Q: The target is a helix-hairpin-helix protein from Actinomycetes, possibly just one domain of it, and the binder is a nanobody.

Target sequence: MPPEDSPVPTEYPQSIGRTARRELALNGFTTFDQLTKVTPAELLEIHGVGPKAVRLLTEELTARGQSFAGGQPH

Starting nanobody: EVQLVESGGGVVQPGGSLRLSCAASGSVSSRSQMAWYRQAPGKQRELVALIGAEGLIHSADSVKGRFTISRVNAKDTVYLQMNSLRPEDTALYYCYMLTDVGGILVAYWGQGTLVTVSS

Folding the sequences together gives this model.
């Protein structure tokens, strides 16, 4: 089934902010499974996605038994 | 309104190469994600490769090392270079764009271009 025309659903919580959610979607990130394939550093390159958003997403990944690629930051 | 125009599909032997092109026209946002999806008969449409608004690239594991997505800055044109083609790559290939229109994300699809890989 093709993706819906609009709106594009996202699994990410509103707590990371509207800007971060929009910019993540525009860069192909709408699910937590997708985050397991990239590093936090790669995510930080996205405009509007900062350390707070990455920290909150890390917490959610951990709660799901998942992690960013390359594991947890030191 | 955005229209996506695909080109470059055709018939090729295994091991061959093709380059797909997709040009966006109309009122195009400067910030958009573009991608290629494909659908083989009887199968669900799947992501092949995606280039994000900031240039981040995603590729399906099945095409990594063989297919390369690229984008011409400021023209909203995306290419898919397909090397080392295999029969399982046979599918309709669709161009996709996701853009922000007035705070709402809107998705656009092309009509598809057929790629056939057969000996």
């Amino acid at each position: 089934m093709p993706p819906e025309d609009s709106p594009v659903p996202t699994e990410y919580p509103q707590s990371i902010g509207r800007t971060a959610r929009r910019e993540l979607a525009l860069n192909g990130f709408t699910t937590f499974d997708q985050l397991t394939k990239v590093t936090p550093a790669e995510l930080l390159e996205i405009h509007g996605v900062g350390p707070k958003a990455v920290r909150l997403l890390t917490e959610e990944l951990t709660a799901r038994g998942q992690s960013f690629a390359g594991g947890q930051p030191h | 309104e955005v229209q996506l125009v695909e080109s470059g599909g055709g018939v090729v032997q295994p091991g061959g190469s093709l380059r797909l092109s997709c040009a966006a026209s109309g009122s195009v946002s400067s910030r958009s994600q573009m991608a290629w999806y494909r659908q083989a008969p009887g199968k669900q449409r799947e992501l092949v490769a995606l280039i994000g608004a900031e240039g981040l690239i995603h590729s399906a594991d099945s095409v990594k090392g063989r297919f390369t997505i690229s984008r011409v800055n400021a023209k909203d044109t995306v290419y898919l270079q397909m090397n080392s083609l295999r029969p399982e790559d046979t599918a309709l290939y669709y161009c996709y764009m996701l853009t922000d229109v007035g705070g709402i994300l809107v998705a656009y699809w092309g009509q598809g271009t057929l790629v056939t890989v057969s000996s």

How does the starting design sit?

A: All structures here are computed, and every statement about binding comes from a prediction rather than a measurement. Numbering runs sequentially along each chain, without an antibody scheme.

The nanobody gathers around the target's helical stretch from R22 to N27 and the loop that follows. In CDR1, R31 forms a salt bridge with target E23, and Q33 hydrogen-bonds to the backbone of target A25. CDR2 runs along target L26, N27, G28 and F29 and reaches I46 and H47. In CDR3, L98 and L105 lie against target L26, while D100 pairs with target R22.

Q: What happens with L to T at position 98 plus T to D at position 99, in CDR3?

A: Computed binding goes down. Binder L98 originally rests on target V8, A25 and L26, while T99 only grazes L26. The variant has no reliable pose. Losing hydrophobic surface could matter, but so could the added charge, and the mutations cannot be separated. The starting design remains the parent sequence.

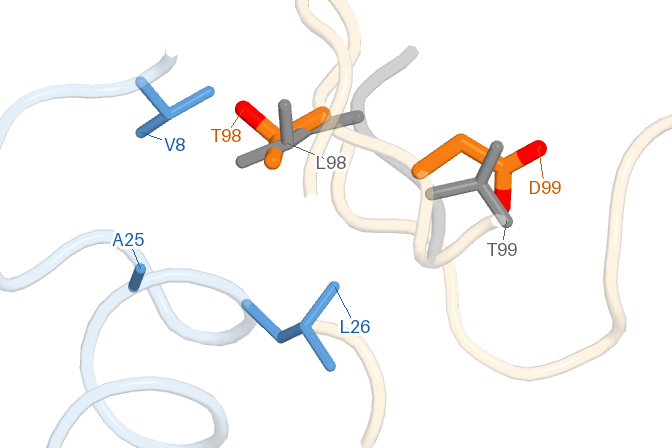
L to T at position 98 and T to D at position 99 near target V8, A25 and L26, with old side chains gray, new ones orange and target residues blue. In every panel, a dashed line is a polar contact in that particular model; the text follows the consensus of the predictions, so the two can differ.

Q: And L to R at position 56 with L to V at position 105?

A: This variant ranks lower and is dropped. The binder's leucines cover target F29 and L26 respectively, and after the changes the model cannot place the nanobody with confidence. Either a charge beside the aromatic ring or valine's shorter reach might be responsible.

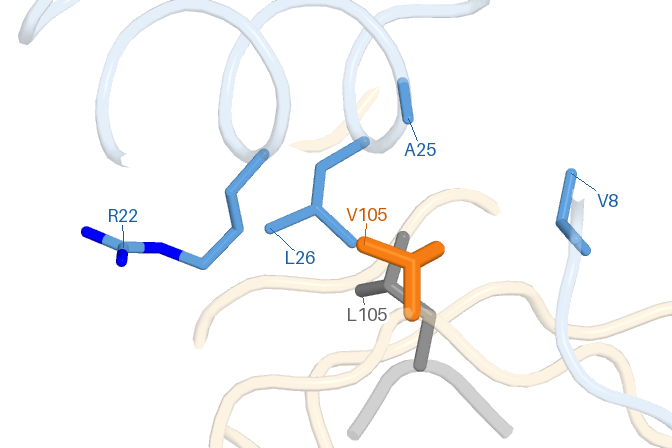
L to V at position 105, with target V8, R22, A25 and L26.

Q: What about I to T at position 104 and A to G at position 107?

A: Predicted binding is essentially unchanged, so the parent sequence stays. Binder position 104 makes no lasting target contact with either side chain, and position 107 loses only a faint touch on target D5. Both appear peripheral.

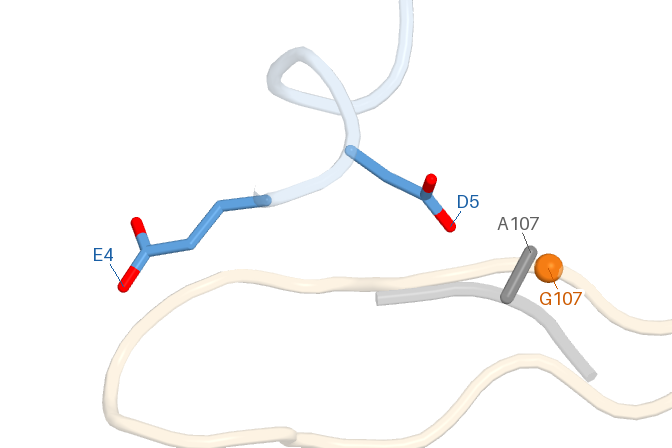
A to G at position 107, with target E4 and D5.

Q: How does G to D at position 52, in CDR2, fare?

A: Predicted affinity decreases sharply, and the mutation is discarded. The binder's glycine just brushes target L26 and N27, and aspartate leaves no dependable pose. There may be no room for a side chain here, or the loop may need glycine's backbone freedom.

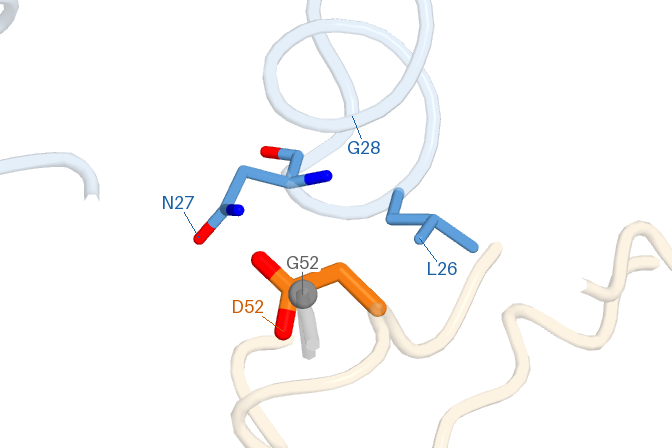
G to D at position 52, with target L26, N27 and G28.

Q: Next door, what does A to L at position 53 do?

A: Computed binding goes up, making this the new parent sequence. Like alanine, the binder's leucine packs against target L26 and hydrogen-bonds through its backbone to L26 and N27. Its larger side chain plausibly buries more of L26. Elsewhere, binder D100 gains contact with L26 and E54 stops packing on target H47. Binder R31 and D100 also come near like charges, target R22 and E23 respectively.

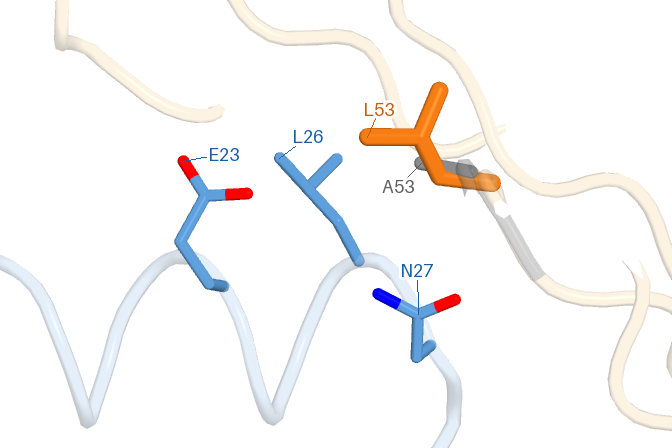
A to L at position 53, with target E23, L26 and N27.

Q: What follows from H to D at position 58?

A: The predicted effect is negative, so histidine stays. Binder H58 hydrogen-bonds to the target's N27 backbone and lies over G28 and F29. Aspartate trades all that for a salt bridge with target K37, which apparently does not compensate.

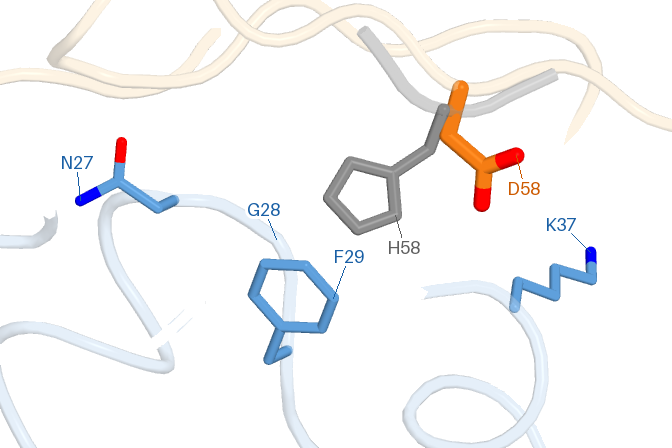
H to D at position 58, with target N27, G28, F29 and K37.

Q: And G to V at position 52?

A: It ranks far lower and is rejected. The binder's light contact with target L26 and N27 again gives way to an uncertain pose. Since nonpolar valine fares like charged aspartate, size or backbone shape is a likelier cause than charge.

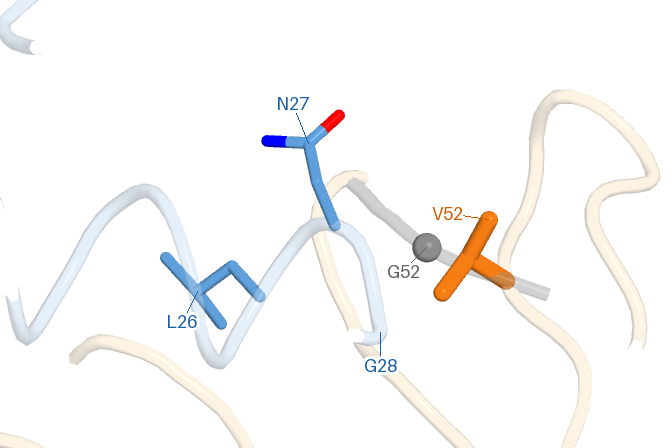
G to V at position 52, with target L26, N27 and G28.

Q: In CDR1, what about R to N at position 31?

A: Predicted binding is greatly reduced, and arginine is retained. Short, neutral asparagine gives up the salt bridge to target E23 and merely skims L26, while binder D100 also loses its contact with L26. The salt bridge seems to outweigh any repulsion between binder R31 and target R22.

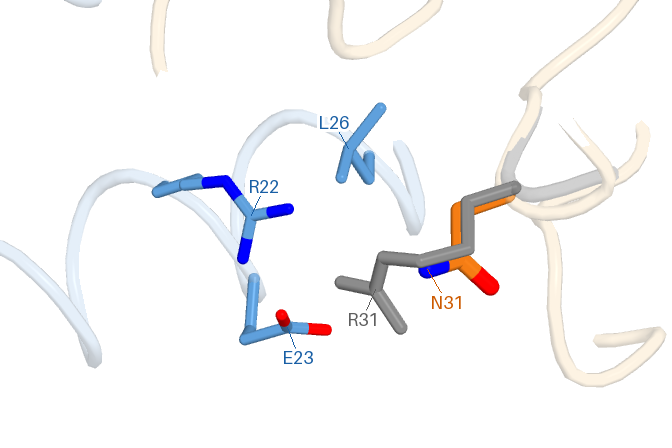
R to N at position 31, with target R22, E23 and L26.

Q: What does L to W at position 98 give?

A: Computed binding falls steeply, leaving the parent sequence in place. The binder's leucine sits against target V8 and A25, whereas the tryptophan variant finds no convincing pose. The indole ring may be too bulky for that space.

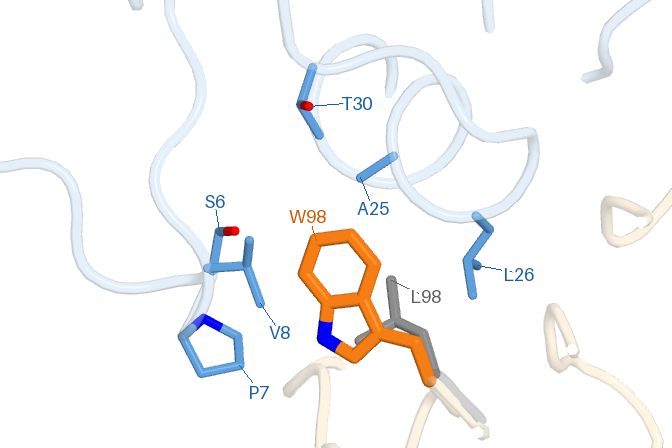
L to W at position 98, with target V8, A25 and L26 among the residues drawn.

Q: How about Q to L at position 33?

A: Predicted affinity decreases, so glutamine stays. Leucine still meets target L26 and adds N27, but its side chain cannot hydrogen-bond to the A25 backbone. Binder L53 also loses its backbone bond to target N27, and E54 its packing on I46, suggesting that glutamine helps position the neighboring loop.

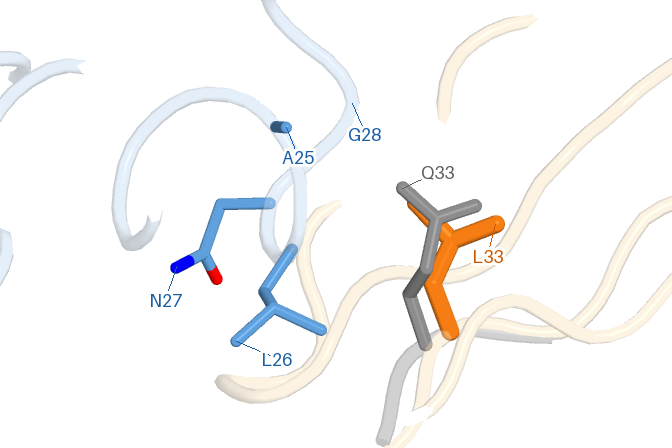
Q to L at position 33, with target A25, L26, N27 and G28.

Q: And G to W at position 103 together with L to M at position 105?

A: The pair ranks lower and is not kept. Binder G103 grazes target R22, but tryptophan finds no stable contact. Methionine lies against target R22 and L26 much as leucine does, while binder D100 slips off L26. CDR3 may shift, though neither mutation can be singled out.

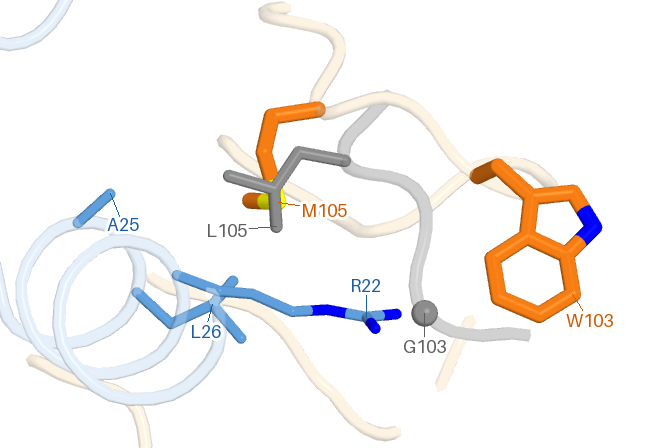
L to M at position 105 and G to W at position 103, with target R22, A25 and L26.

Q: What comes of L to Y at position 56?

A: Predicted binding is improved, and the variant becomes the parent sequence. Both binder side chains rest on target F29, and an aromatic ring may offer it a broader partner. The contacts alone do not establish this, since the only addition is binder K64 nearing the like-charged target K37.

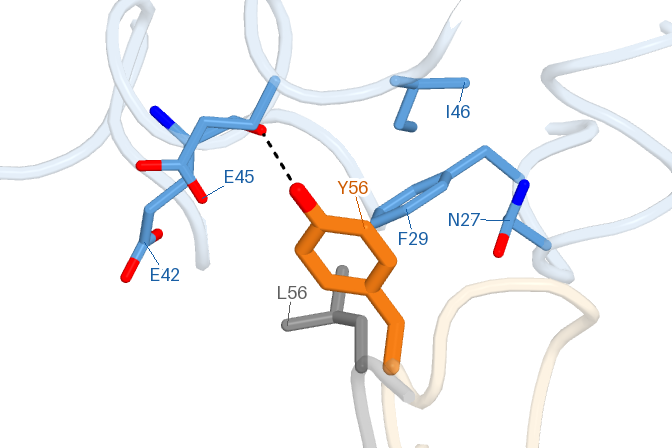
L to Y at position 56, with target N27, F29, E42, E45 and I46.

Q: What about E to T at position 54 with T to Q at position 99?

A: The predicted effect is positive, and both mutations carry forward. Binder T54 keeps the backbone bond and packing with target N27 and adds a further hydrogen bond to it. Glutamate's contacts with target I46 and H47 disappear, as does its negative charge near E23. Binder position 99 only brushes L26 either way. The contacts point toward position 54, but its effect is not isolated.

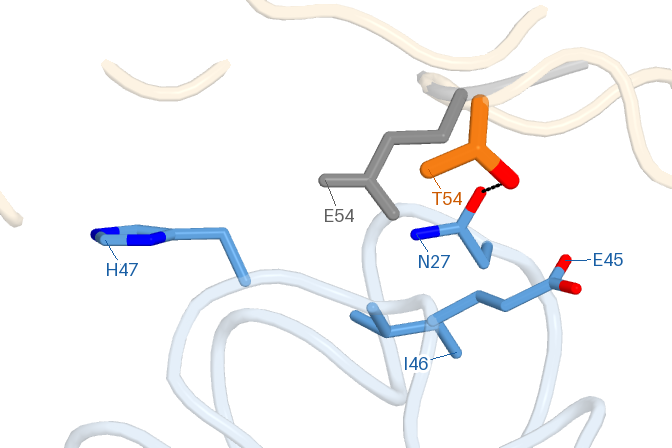
E to T at position 54, with target N27, E45, I46 and H47.

Q: On this parent sequence, how does L to W at position 98 behave?

A: Again it ranks far lower and is discarded. This time the binder has a pose, with tryptophan touching target A25 but losing leucine's contact with V8. That is consistent with a poor fit for the large ring.

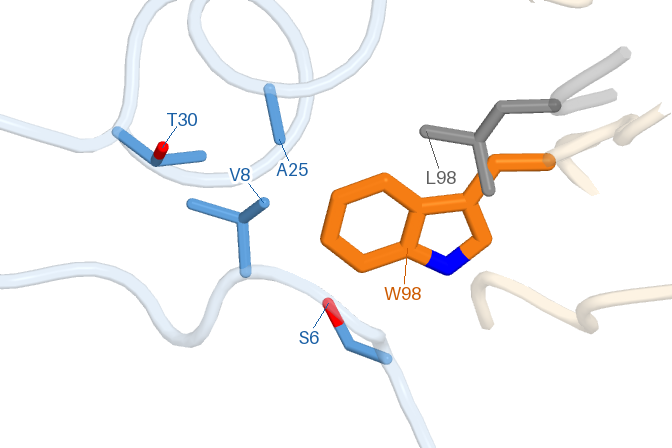
L to W at position 98, with target S6, V8, A25 and T30.

Q: And G to S at position 103?

A: Computed binding holds about level, and the parent sequence stands. The binder's serine makes the same marginal contact with target R22 as glycine, so a small side chain seems tolerated here.

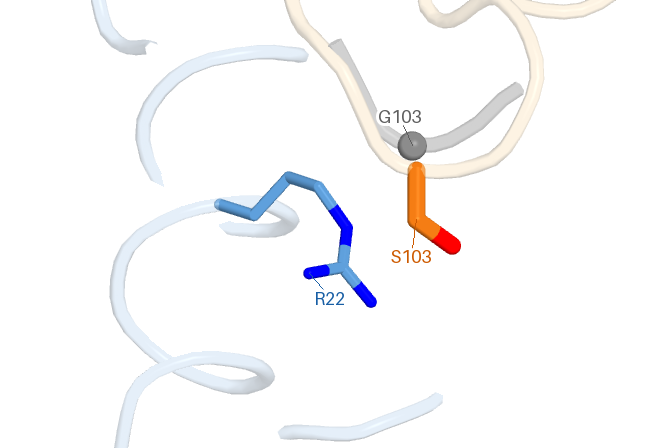
G to S at position 103, with target R22.

Q: What does L to G at position 53 do?

A: Predicted affinity decreases markedly, so leucine remains. Glycine keeps the backbone bond to target N27 but loses both the packing and the backbone bond with L26. Binder L98 trades target A25 for L26, and T54 reaches I46, without making up the loss. With leucine above alanine and glycine far below leucine, covering L26 looks important.

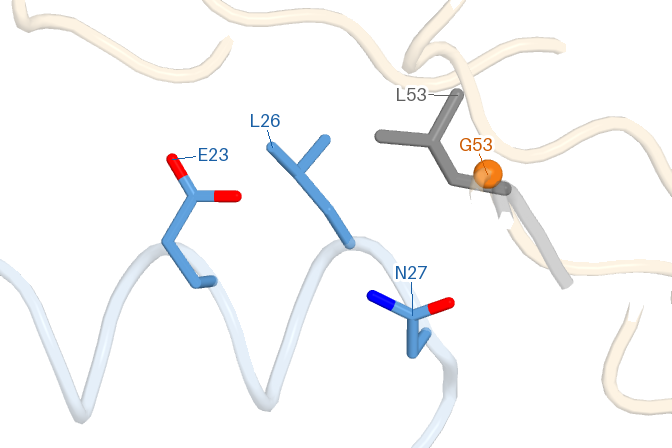
L to G at position 53, with target E23, L26 and N27.

Q: How does Q to L at position 33 fare in the current background?

A: Predicted binding is strongly reduced, and the mutation is again dropped. Leucine contacts target L26 and N27 but forfeits the A25 backbone bond. Now binder H58 also loses its hold on target N27, G28 and F29. In both backgrounds, replacing glutamine disturbs CDR2.

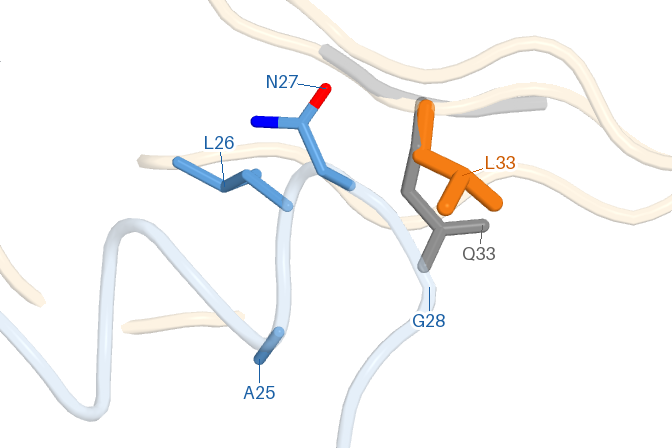
Q to L at position 33, with target A25, L26, N27 and G28.

Q: What about T to S at position 54?

A: It ranks about the same, and threonine is kept. The binder's serine preserves the hydrogen bonding to target N27 while losing the packing, which suggests that threonine's methyl group contributes little.

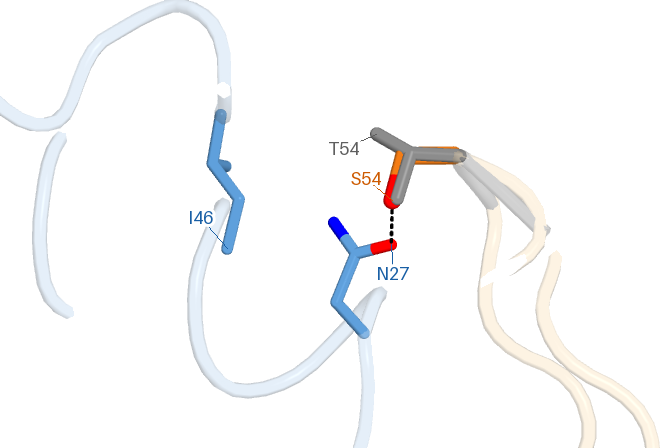
T to S at position 54, with target N27 and I46.

Q: And R to W at position 31?

A: Computed binding goes down by a wide margin, and arginine stays. Tryptophan cannot reproduce the binder's salt bridge with target E23, and no trustworthy pose emerges. As with asparagine, the missing positive charge is a plausible cause.

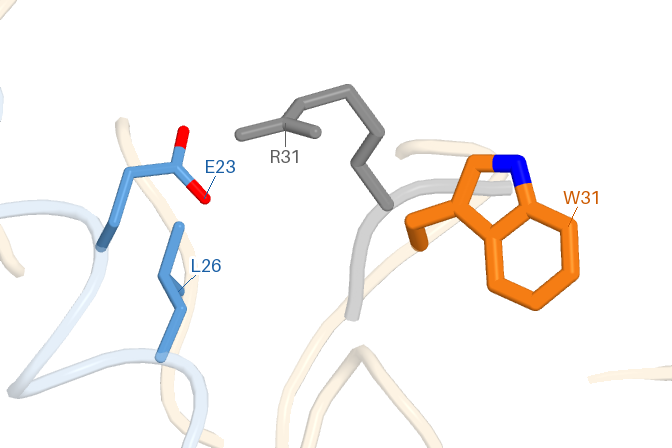
R to W at position 31, with target E23 and L26.

Q: Which design ranks highest overall?

A: It combines A to L at position 53, E to T at position 54, L to Y at position 56 and T to Q at position 99. It ranks far above the start, with a moderately confident predicted interface. In that model, binder Y56 also reaches target V38, and framework residue D61 forms a salt bridge with target K37.

Final nanobody: EVQLVESGGGVVQPGGSLRLSCAASGSVSSRSQMAWYRQAPGKQRELVALIGLTGYIHSADSVKGRFTISRVNAKDTVYLQMNSLRPEDTALYYCYMLQDVGGILVAYWGQGTLVTVSS

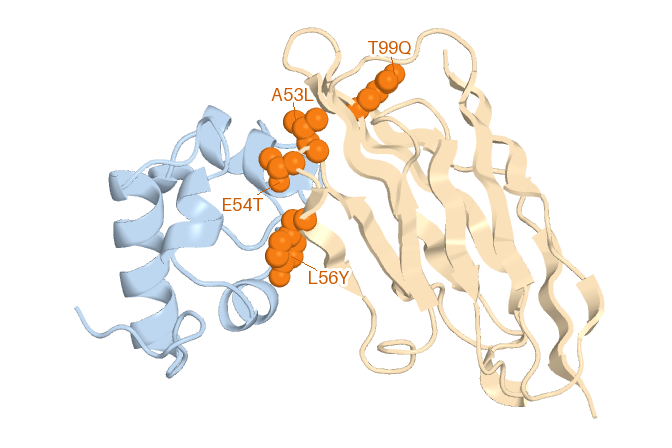
The whole final complex, with the target pale blue, the binder pale orange and side chains that differ from the start as orange spheres.

Q: What does this target want from a binder?

A: The predictions favor hydrophobic cover around target L26, V8 and A25, supplied by binder leucines at 53, 98 and 105, and a tyrosine at 56 against target F29. They also favor specific polar partners: binder R31 for target E23, Q33 for the A25 backbone, H58 for the N27 backbone, and threonine or serine at 54 for N27. Binder D100 pairs with target R22, though no variant tests it.

They disfavor replacing binder G52, putting tryptophan at 98, stripping the side chain from 53 or removing the positive charge at 31. Trading the backbone-directed hydrogen bonds at 33 and 58 for extra packing or a salt bridge also lowers predicted binding, while the small changes tried at 103, 104 and 107 make little difference.